The target was a short-chain dehydrogenase from Pseudomonas, and the sequence used here may be just one domain of it. The site was a helical surface where nonpolar side chains lay among histidines and charged residues.

Target sequence: MTDFTPLQSNLTPTPVFHLDRNAPAADLHGGAVQRIKASRDLMHSLNCLSLKGVSERDLSHFVNAAHLLLQDGCDALDALQWRFDG

Starting 68-residue minibinder: DSLSLRLAKAIARQFKAGKISIKKYIEKVDLLDEAIDIEFKGISPDTPIAKEVQRKADDFFAEVAANN

A model of the two together, with the target as the first chain:
Amino acid sequence: MTDFTPLQSNLTPTPVFHLDRNAPAADLHGGAVQRIKASRDLMHSLNCLSLKGVSERDLSHFVNAAHLLLQDGCDALDALQWRFDG
Amino acid sequence: DSLSLRLAKAIARQFKAGKISIKKYIEKVDLLDEAIDIEFKGISPDTPIAKEVQRKADDFFAEVAANN
Repeated sequence: MTDFTPLQSNLTPTPVFHLDRNAPAADLHGGAVQRIKASRDLMHSLNCLSLKGVSERDLSHFVNAAHLLLQDGCDALDALQWRFDG
Repeated sequence: DSLSLRLAKAIARQFKAGKISIKKYIEKVDLLDEAIDIEFKGISPDTPIAKEVQRKADDFFAEVAANN
């Protein structure tokens, strides 16, 4: 049985992206970790690159992408905890 | 909320608000990863490793409270 809940990362009046909070716990955990690590790795790569010639607009794109990933990872962690807390 | 969920929410909120640097973001997400791993593996909160993660998290929460 599936149980879809909207992601907090939706920025539209009607949510488009949903999370199946009845997914297996290992898959919720893996999905969370993958997104959180991708977010961290994106910002790590940015920190390692020369910022010479990087516009404020370009920086905002990296920050926005990292935030979307982190928020989605957080939603997966929330779903995982909900499964254990009942 | 679990420690990992509390950390994730605090990091996300501070990052969205522009209140933490890139280097601090990386540091705090690394801490979050440790907290997630401890919880998923069922490592006791009484172990030195778990206590250190809790201490670092509490320092961050205090920092967040002071910045608001």

The binder met this site mainly with two helices. Helix 1 lay along the target's His67, Leu70, Cys74 and Asp78, while helix 2 ran from the target's Asn47 past Met43, Arg40 and Ile36 to His29. All structures and binding outcomes here came from prediction, and none was measured. Each round tested substitutions on the best design so far, called the baseline.

## Round 1: F15R and Y25L

With F15R and Y25L together, computed binding went down sharply. In helix 1 of the binder, Phe15 had rested against the target's Met43, Val63, Ala66 and His67. In helix 2, Tyr25 had contacted the target's Met43 and Leu70 and hydrogen-bonded to its Ser39.

The variant could not be placed reliably on the target. Arginine brought a charge to a largely nonpolar patch, and leucine had no hydroxyl for the hydrogen bond. Either could have been responsible, and both were discarded.

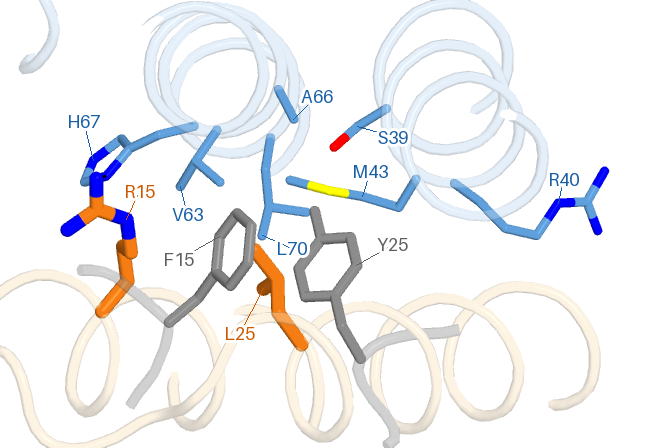
F15R and Y25L, with old side chains in gray, new ones in orange and target residues in blue, including Ser39, Met43, Val63 and His67. These views use one predicted model apiece and draw its polar contacts as dashes; the text goes by what most predictions agree on, which may be fewer bonds.

## Round 2: I22F

The I22F variant scored below the baseline. Ile22, in binder helix 2, had touched the target's Met43, Leu46 and Asn47. Phenylalanine kept those partners and also reached the target's Leu59 and Val63, so lost contacts did not explain the drop. Perhaps the rigid ring fitted less comfortably than the smaller branched chain. Isoleucine stayed.

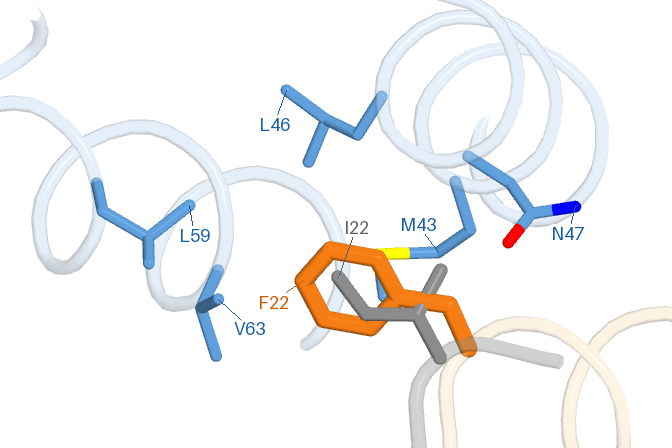
I22F with target residues Met43, Leu46, Asn47, Leu59 and Val63.

## Round 3: L5I and V29A

Combining L5I with V29A gave a much poorer predicted binder. The binder's Leu5 had lain against the target's Asp78, and its Val29 against the target's Arg40. Afterwards, the model found no dependable arrangement for the complex.

Isoleucine branches closer to the backbone than leucine and suits a helix less well, while alanine offers less surface than valine. These effects could not be separated, and neither substitution was kept.

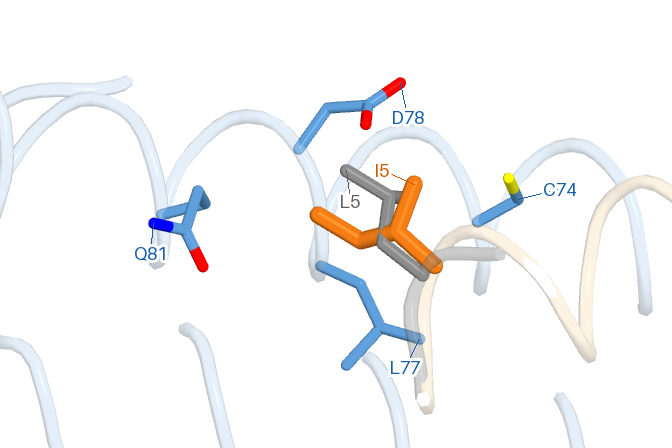
L5I with target residues Cys74, Leu77, Asp78 and Gln81.

## Round 4: E27D

E27D was predicted to bind better than the baseline. Position 27 sat in binder helix 2, and neither glutamate nor aspartate there made a consistent contact with the target. The substitution shortened the side chain while preserving its charge, and the contacts offered no explanation for the gain. Asp27 became part of the baseline.

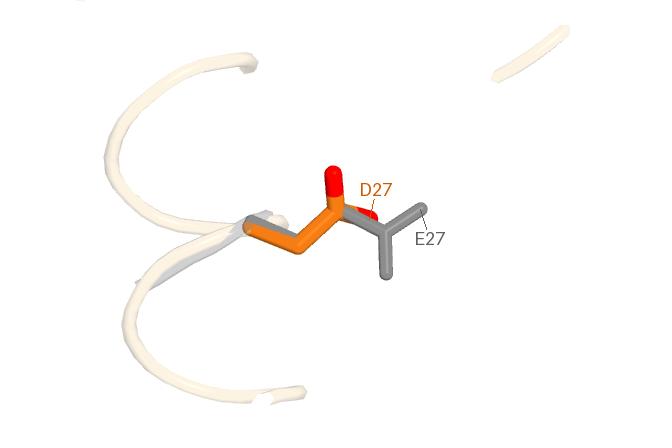
E27D, with no target residue near enough to be drawn.

## Round 5: V29F

Predicted binding was far weaker with V29F. The binder's Val29 had nestled against the target's Arg40, next to the salt bridge between that arginine and binder Asp30. With phenylalanine, the binder's placement became uncertain.

The ring was probably too bulky for a spot where the helices approached closely. Together with the alanine in round 3, this hinted at a preference for valine's size, although only the phenylalanine was tested alone. Val29 remained.

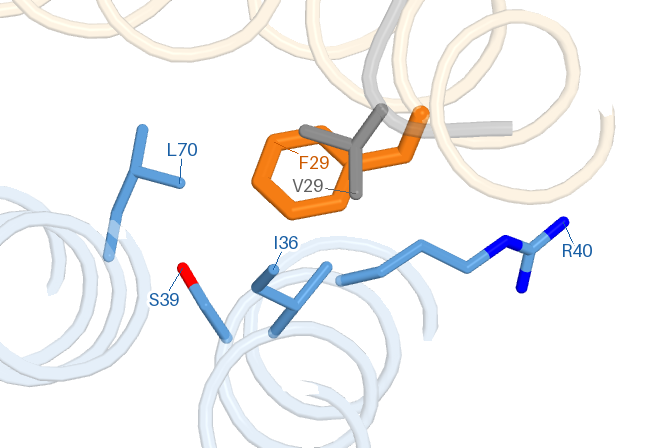
V29F with target residues Ile36, Ser39, Arg40 and Leu70.

## Round 6: F40L

F40L scored far below the baseline. Phe40, well along binder helix 2, had leaned on the target's His29, and leucine still touched the same residue. The difference may therefore have been in the quality of the contact, since a flat aromatic ring can meet a histidine in ways that a branched aliphatic chain cannot. Leucine was not adopted.

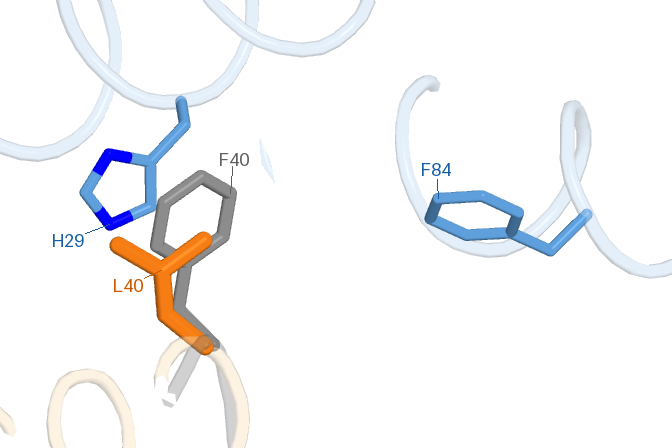
F40L with target residues His29 and Phe84.

## Round 7: L32Q

After L32Q, computed binding went down by a wide margin. Leu32 in binder helix 2 had made a hydrophobic contact with the target's Ile36, and the glutamine variant yielded no trustworthy model of the complex. An amide is costly to bury without hydrogen-bond partners, which plausibly made it a poor neighbor for isoleucine. The baseline kept Leu32.

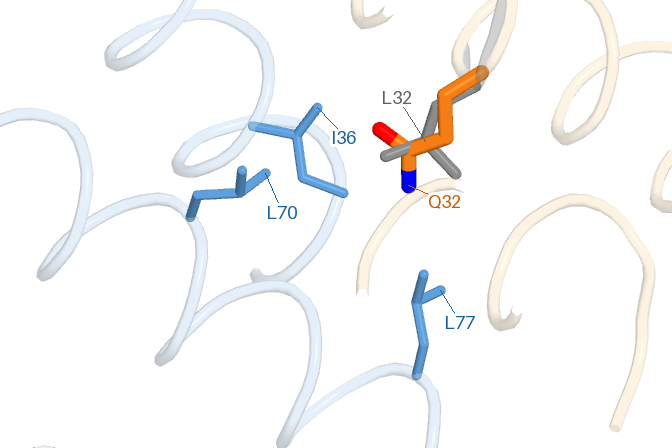
L32Q with target residues Ile36, Leu70 and Leu77.

## Round 8: D1T and L32Y

The design carrying D1T and L32Y was predicted to bind much worse. At the binder's N-terminus, threonine only grazed the target's Gln81, as aspartate had. Binder Tyr32 kept the contact with the target's Ile36 and added its Leu77.

Elsewhere, salt bridges formed from binder Lys9 to target Asp78 and from binder Asp33 to target Lys37. However, the binder's Leu5, Ala8 and Ile11 lost their respective contacts with the target's Asp78, Cys74 and Leu70. One reading was that the larger tyrosine shifted helix 1 out of position, though a role for D1T could not be excluded. Both were dropped.

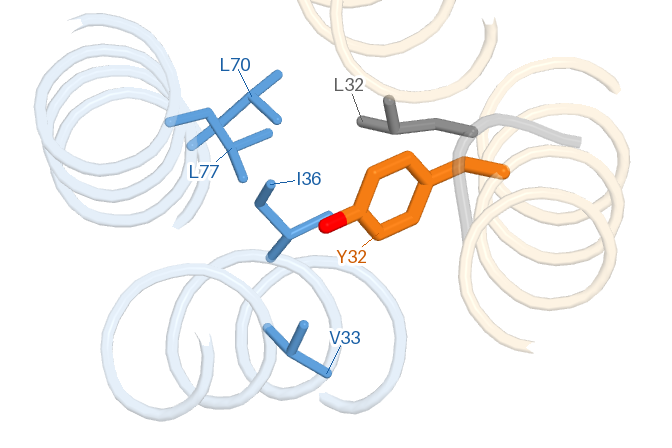
L32Y with target residues Val33, Ile36, Leu70 and Leu77.

## Round 9: L5E and F40Y

L5E paired with F40Y made a poorer predicted binder. In the current baseline, binder Leu5 touched the target's Leu77 and Asp78. Glutamate gave up Leu77, reached the target's Gln81 and put a negative charge beside the negative Asp78. Binder Ser2 also lost a hydrogen bond to Gln81.

Meanwhile, binder Tyr40 retained the target's His29 and extended to its Leu80 and Phe84. Charge repulsion at position 5 seemed the likelier liability, but the pair did not isolate it. The baseline was unchanged.

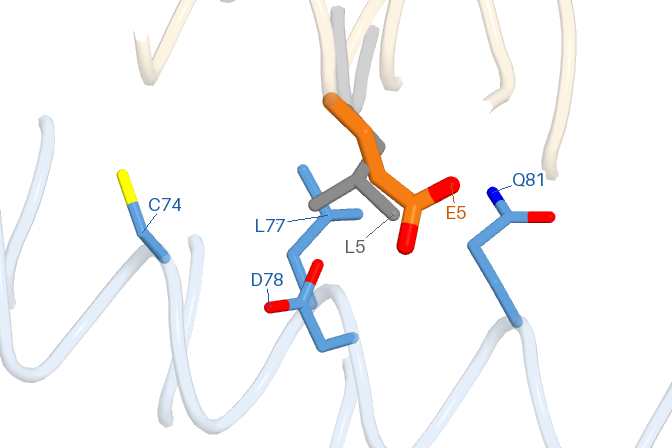
L5E with target residues Cys74, Leu77, Asp78 and Gln81.

## Round 10: F15Y

With F15Y alone, predicted binding was much weaker. The binder's Phe15 had occupied the patch formed by the target's Met43, Val63, Ala66 and His67, and the tyrosine variant had no well-supported position on the target.

The only addition was a hydroxyl, suggesting that the patch had no room for extra length or no partner for a polar tip. This also fitted the result with arginine in round 1. Tyrosine was rejected.

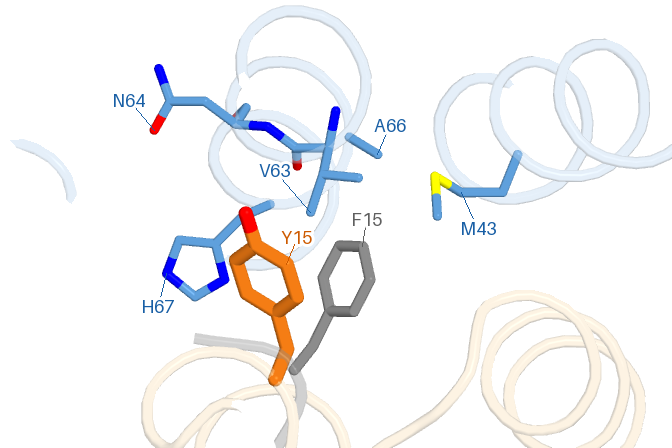
F15Y with target residues Met43, Val63, Asn64, Ala66 and His67.

## Round 11: I36E and F40Y

Together, I36E and F40Y scored well below the baseline, a large drop. The binder's Ile36 had sat against the target's Leu77, and its Phe40 against the target's His29. The new complex was too uncertain for contacts to be read.

Tyr40 had been compatible with a defined interface in round 9, so suspicion fell mainly on placing a charged glutamate against a leucine. Neither substitution was carried forward.

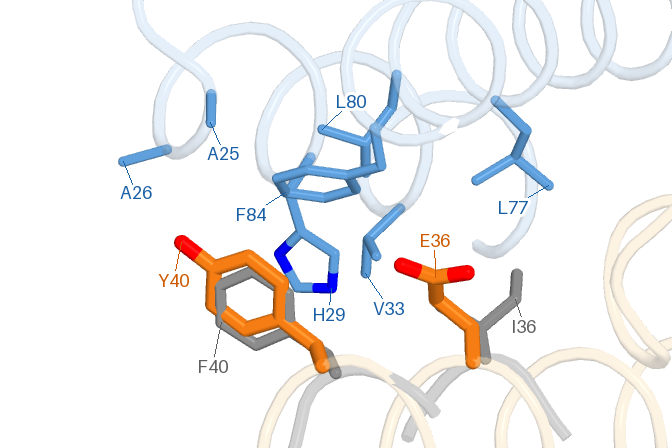
I36E and F40Y with target residues including His29, Val33, Leu77 and Phe84.

## Round 12: D33L and F40Y

When D33L accompanied F40Y, computed binding went up substantially. Asp33 in binder helix 2 had only brushed the target's Ile36 and Lys37, whereas leucine settled against both. Binder Tyr40 touched the target's His29 as phenylalanine had, and binder Leu5 lost its contact with the target's Leu77.

Leucine probably suited both the isoleucine and the nonpolar stem of the lysine, and it also favors helices more than aspartate does. Still, neither substitution was tested alone, so the gain belonged to the pair. Both entered the baseline.

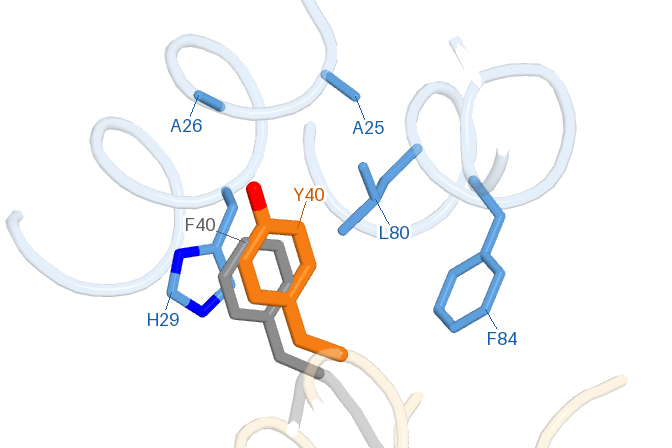
F40Y with target residues Ala25, Ala26, His29, Leu80 and Phe84.

## Round 13: Y40L

Y40L was a far poorer predicted binder than the new baseline. As in round 6, leucine at binder position 40 stayed in touch with the target's His29, so the identity of its partner did not explain the loss. Leucine had now fallen well short of both phenylalanine and tyrosine, strengthening the inference that this spot favored an aromatic ring. Tyr40 was retained.

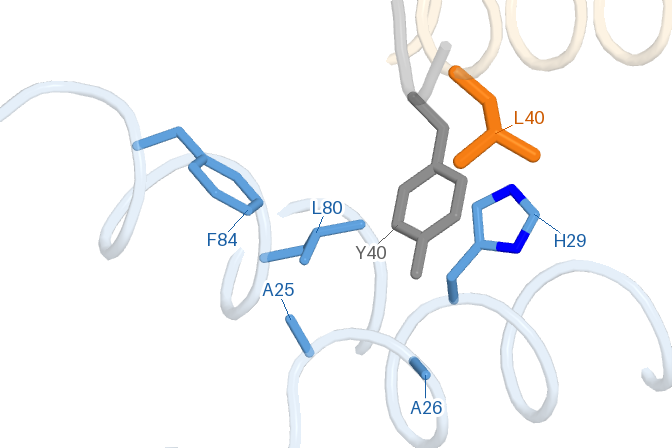
Y40L with target residues Ala25, Ala26, His29, Leu80 and Phe84.

## Round 14: L5F and F15L

The combination of L5F and F15L scored above the baseline. Where binder Leu5 had touched the target's Asp78, phenylalanine spread across its Cys74, Leu77, Asp78 and Gln81. Binder Leu15 gave up the target's Met43 but held on to Val63, Ala66 and His67.

Binder Lys9 gained a contact with the target's Cys74, and the backbone of binder Ala12 formed a hydrogen bond with the target's His67. Binder Ile26 lost touch with the target's Arg40. A larger residue at one end of helix 1 and a smaller one at the other may have let it seat better, though their separate contributions were unknown. Both were kept.

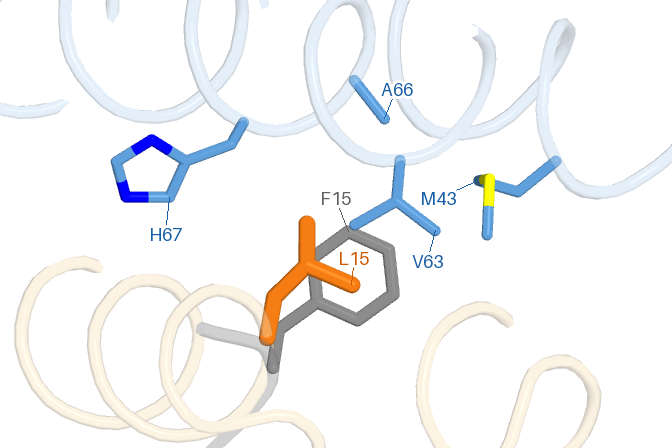
F15L with target residues Met43, Val63, Ala66 and His67.

## Round 15: S2Q and L15V

With S2Q and L15V, predicted binding was weaker. Gln2, in the binder's N-terminal loop, preserved the backbone hydrogen bond to the target's Gln81 and also lay against that residue. Binder Asp1 gained a hydrogen bond to Gln81 as well.

Binder Val15, however, reached only the target's His67, losing Val63 and Ala66, and binder Lys9 parted from the target's Cys74. Valine was probably too short to fill the patch, although S2Q may have contributed. Neither was adopted.

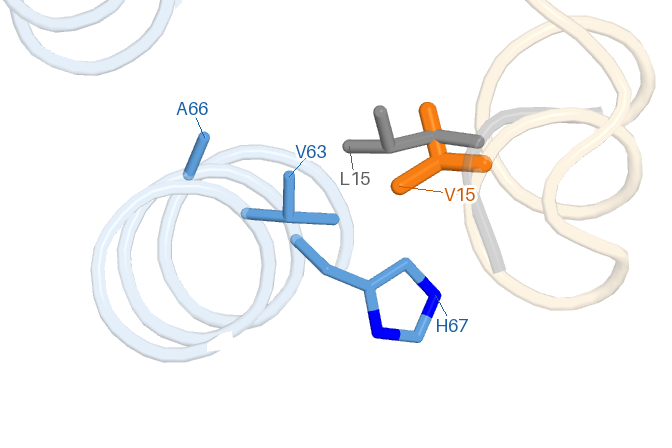
L15V with target residues Val63, Ala66 and His67.

## Round 16: S2L and S4Y

Computed binding went down with S2L and S4Y. Binder Leu2 kept the backbone hydrogen bond to the target's Gln81 and added side-chain contact with it. In helix 1, Tyr4 rested on the target's Leu77, which serine had only skimmed.

Binder Ile26 regained the target's Arg40 but lost its Asn47, and binder Lys9 again left the target's Cys74. Extra bulk near the N-terminus may have nudged the binder, but these mixed changes gave no clear cause. Both serines stayed.

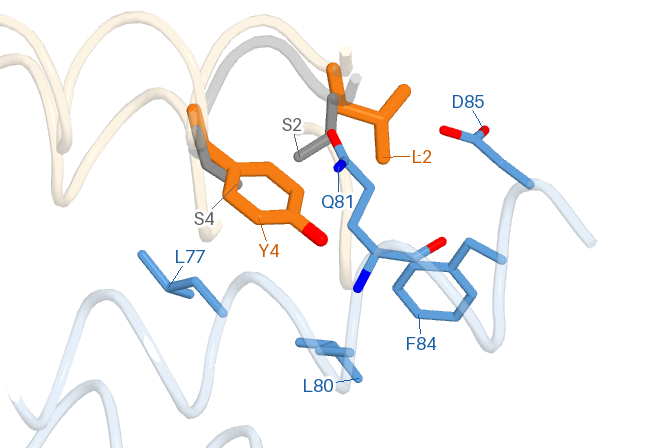
S2L and S4Y with target residues Leu77, Leu80, Gln81, Phe84 and Asp85.

## The final design and what the target favored

The best design overall came from round 14 and carried L5F, F15L, E27D, D33L and F40Y. It was predicted to bind far better than the starting design, with a confidently modelled interface.

Final sequence: DSLSFRLAKAIARQLKAGKISIKKYIDKVDLLLEAIDIEYKGISPDTPIAKEVQRKADDFFAEVAANN

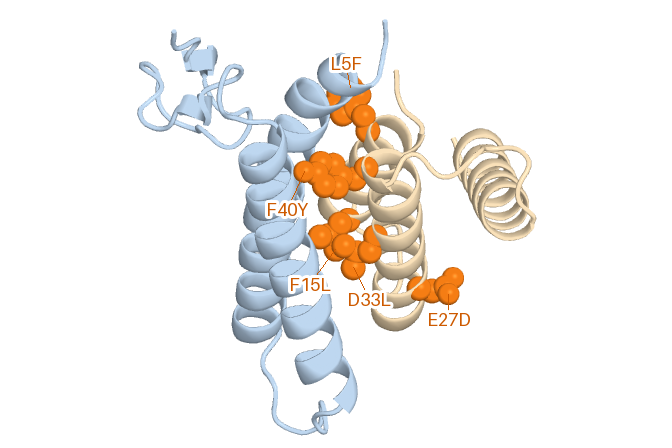
The whole final complex, with the target in pale blue, the binder in pale orange and side chains that differ from the start as orange spheres.

On binder helix 1, the predictions favored a broad nonpolar side chain at position 5, with phenylalanine covering the target's Cys74 to Gln81 stretch. This came paired with leucine at position 15, against the target's Val63, Ala66 and His67, where a nonpolar residue longer than valine seemed to fit.

On binder helix 2, they favored aliphatic residues: Ile22 by the target's Met43, Val29 by its Arg40, Leu32 and Leu33 by its Ile36, and Ile36 by its Leu77. Position 40 called for an aromatic ring near the target's His29 and Phe84. The final model also retained hydrogen bonds from binder Tyr25 to target Ser39 and from the binder's Ser2 backbone to target Gln81, plus the salt bridge from binder Asp30 to target Arg40, though none was tested in isolation.

The predictions argued against polar or charged groups at binder positions 15, 32 and 36, an acid facing the target's Asp78, large rings at binder positions 22, 29 and 32, and leucine at 40. Some of these warnings rested on paired substitutions and were less certain. Added contacts often accompanied weaker predicted binding, so matching each side chain's size and polarity to its patch appeared to matter more than touching additional residues.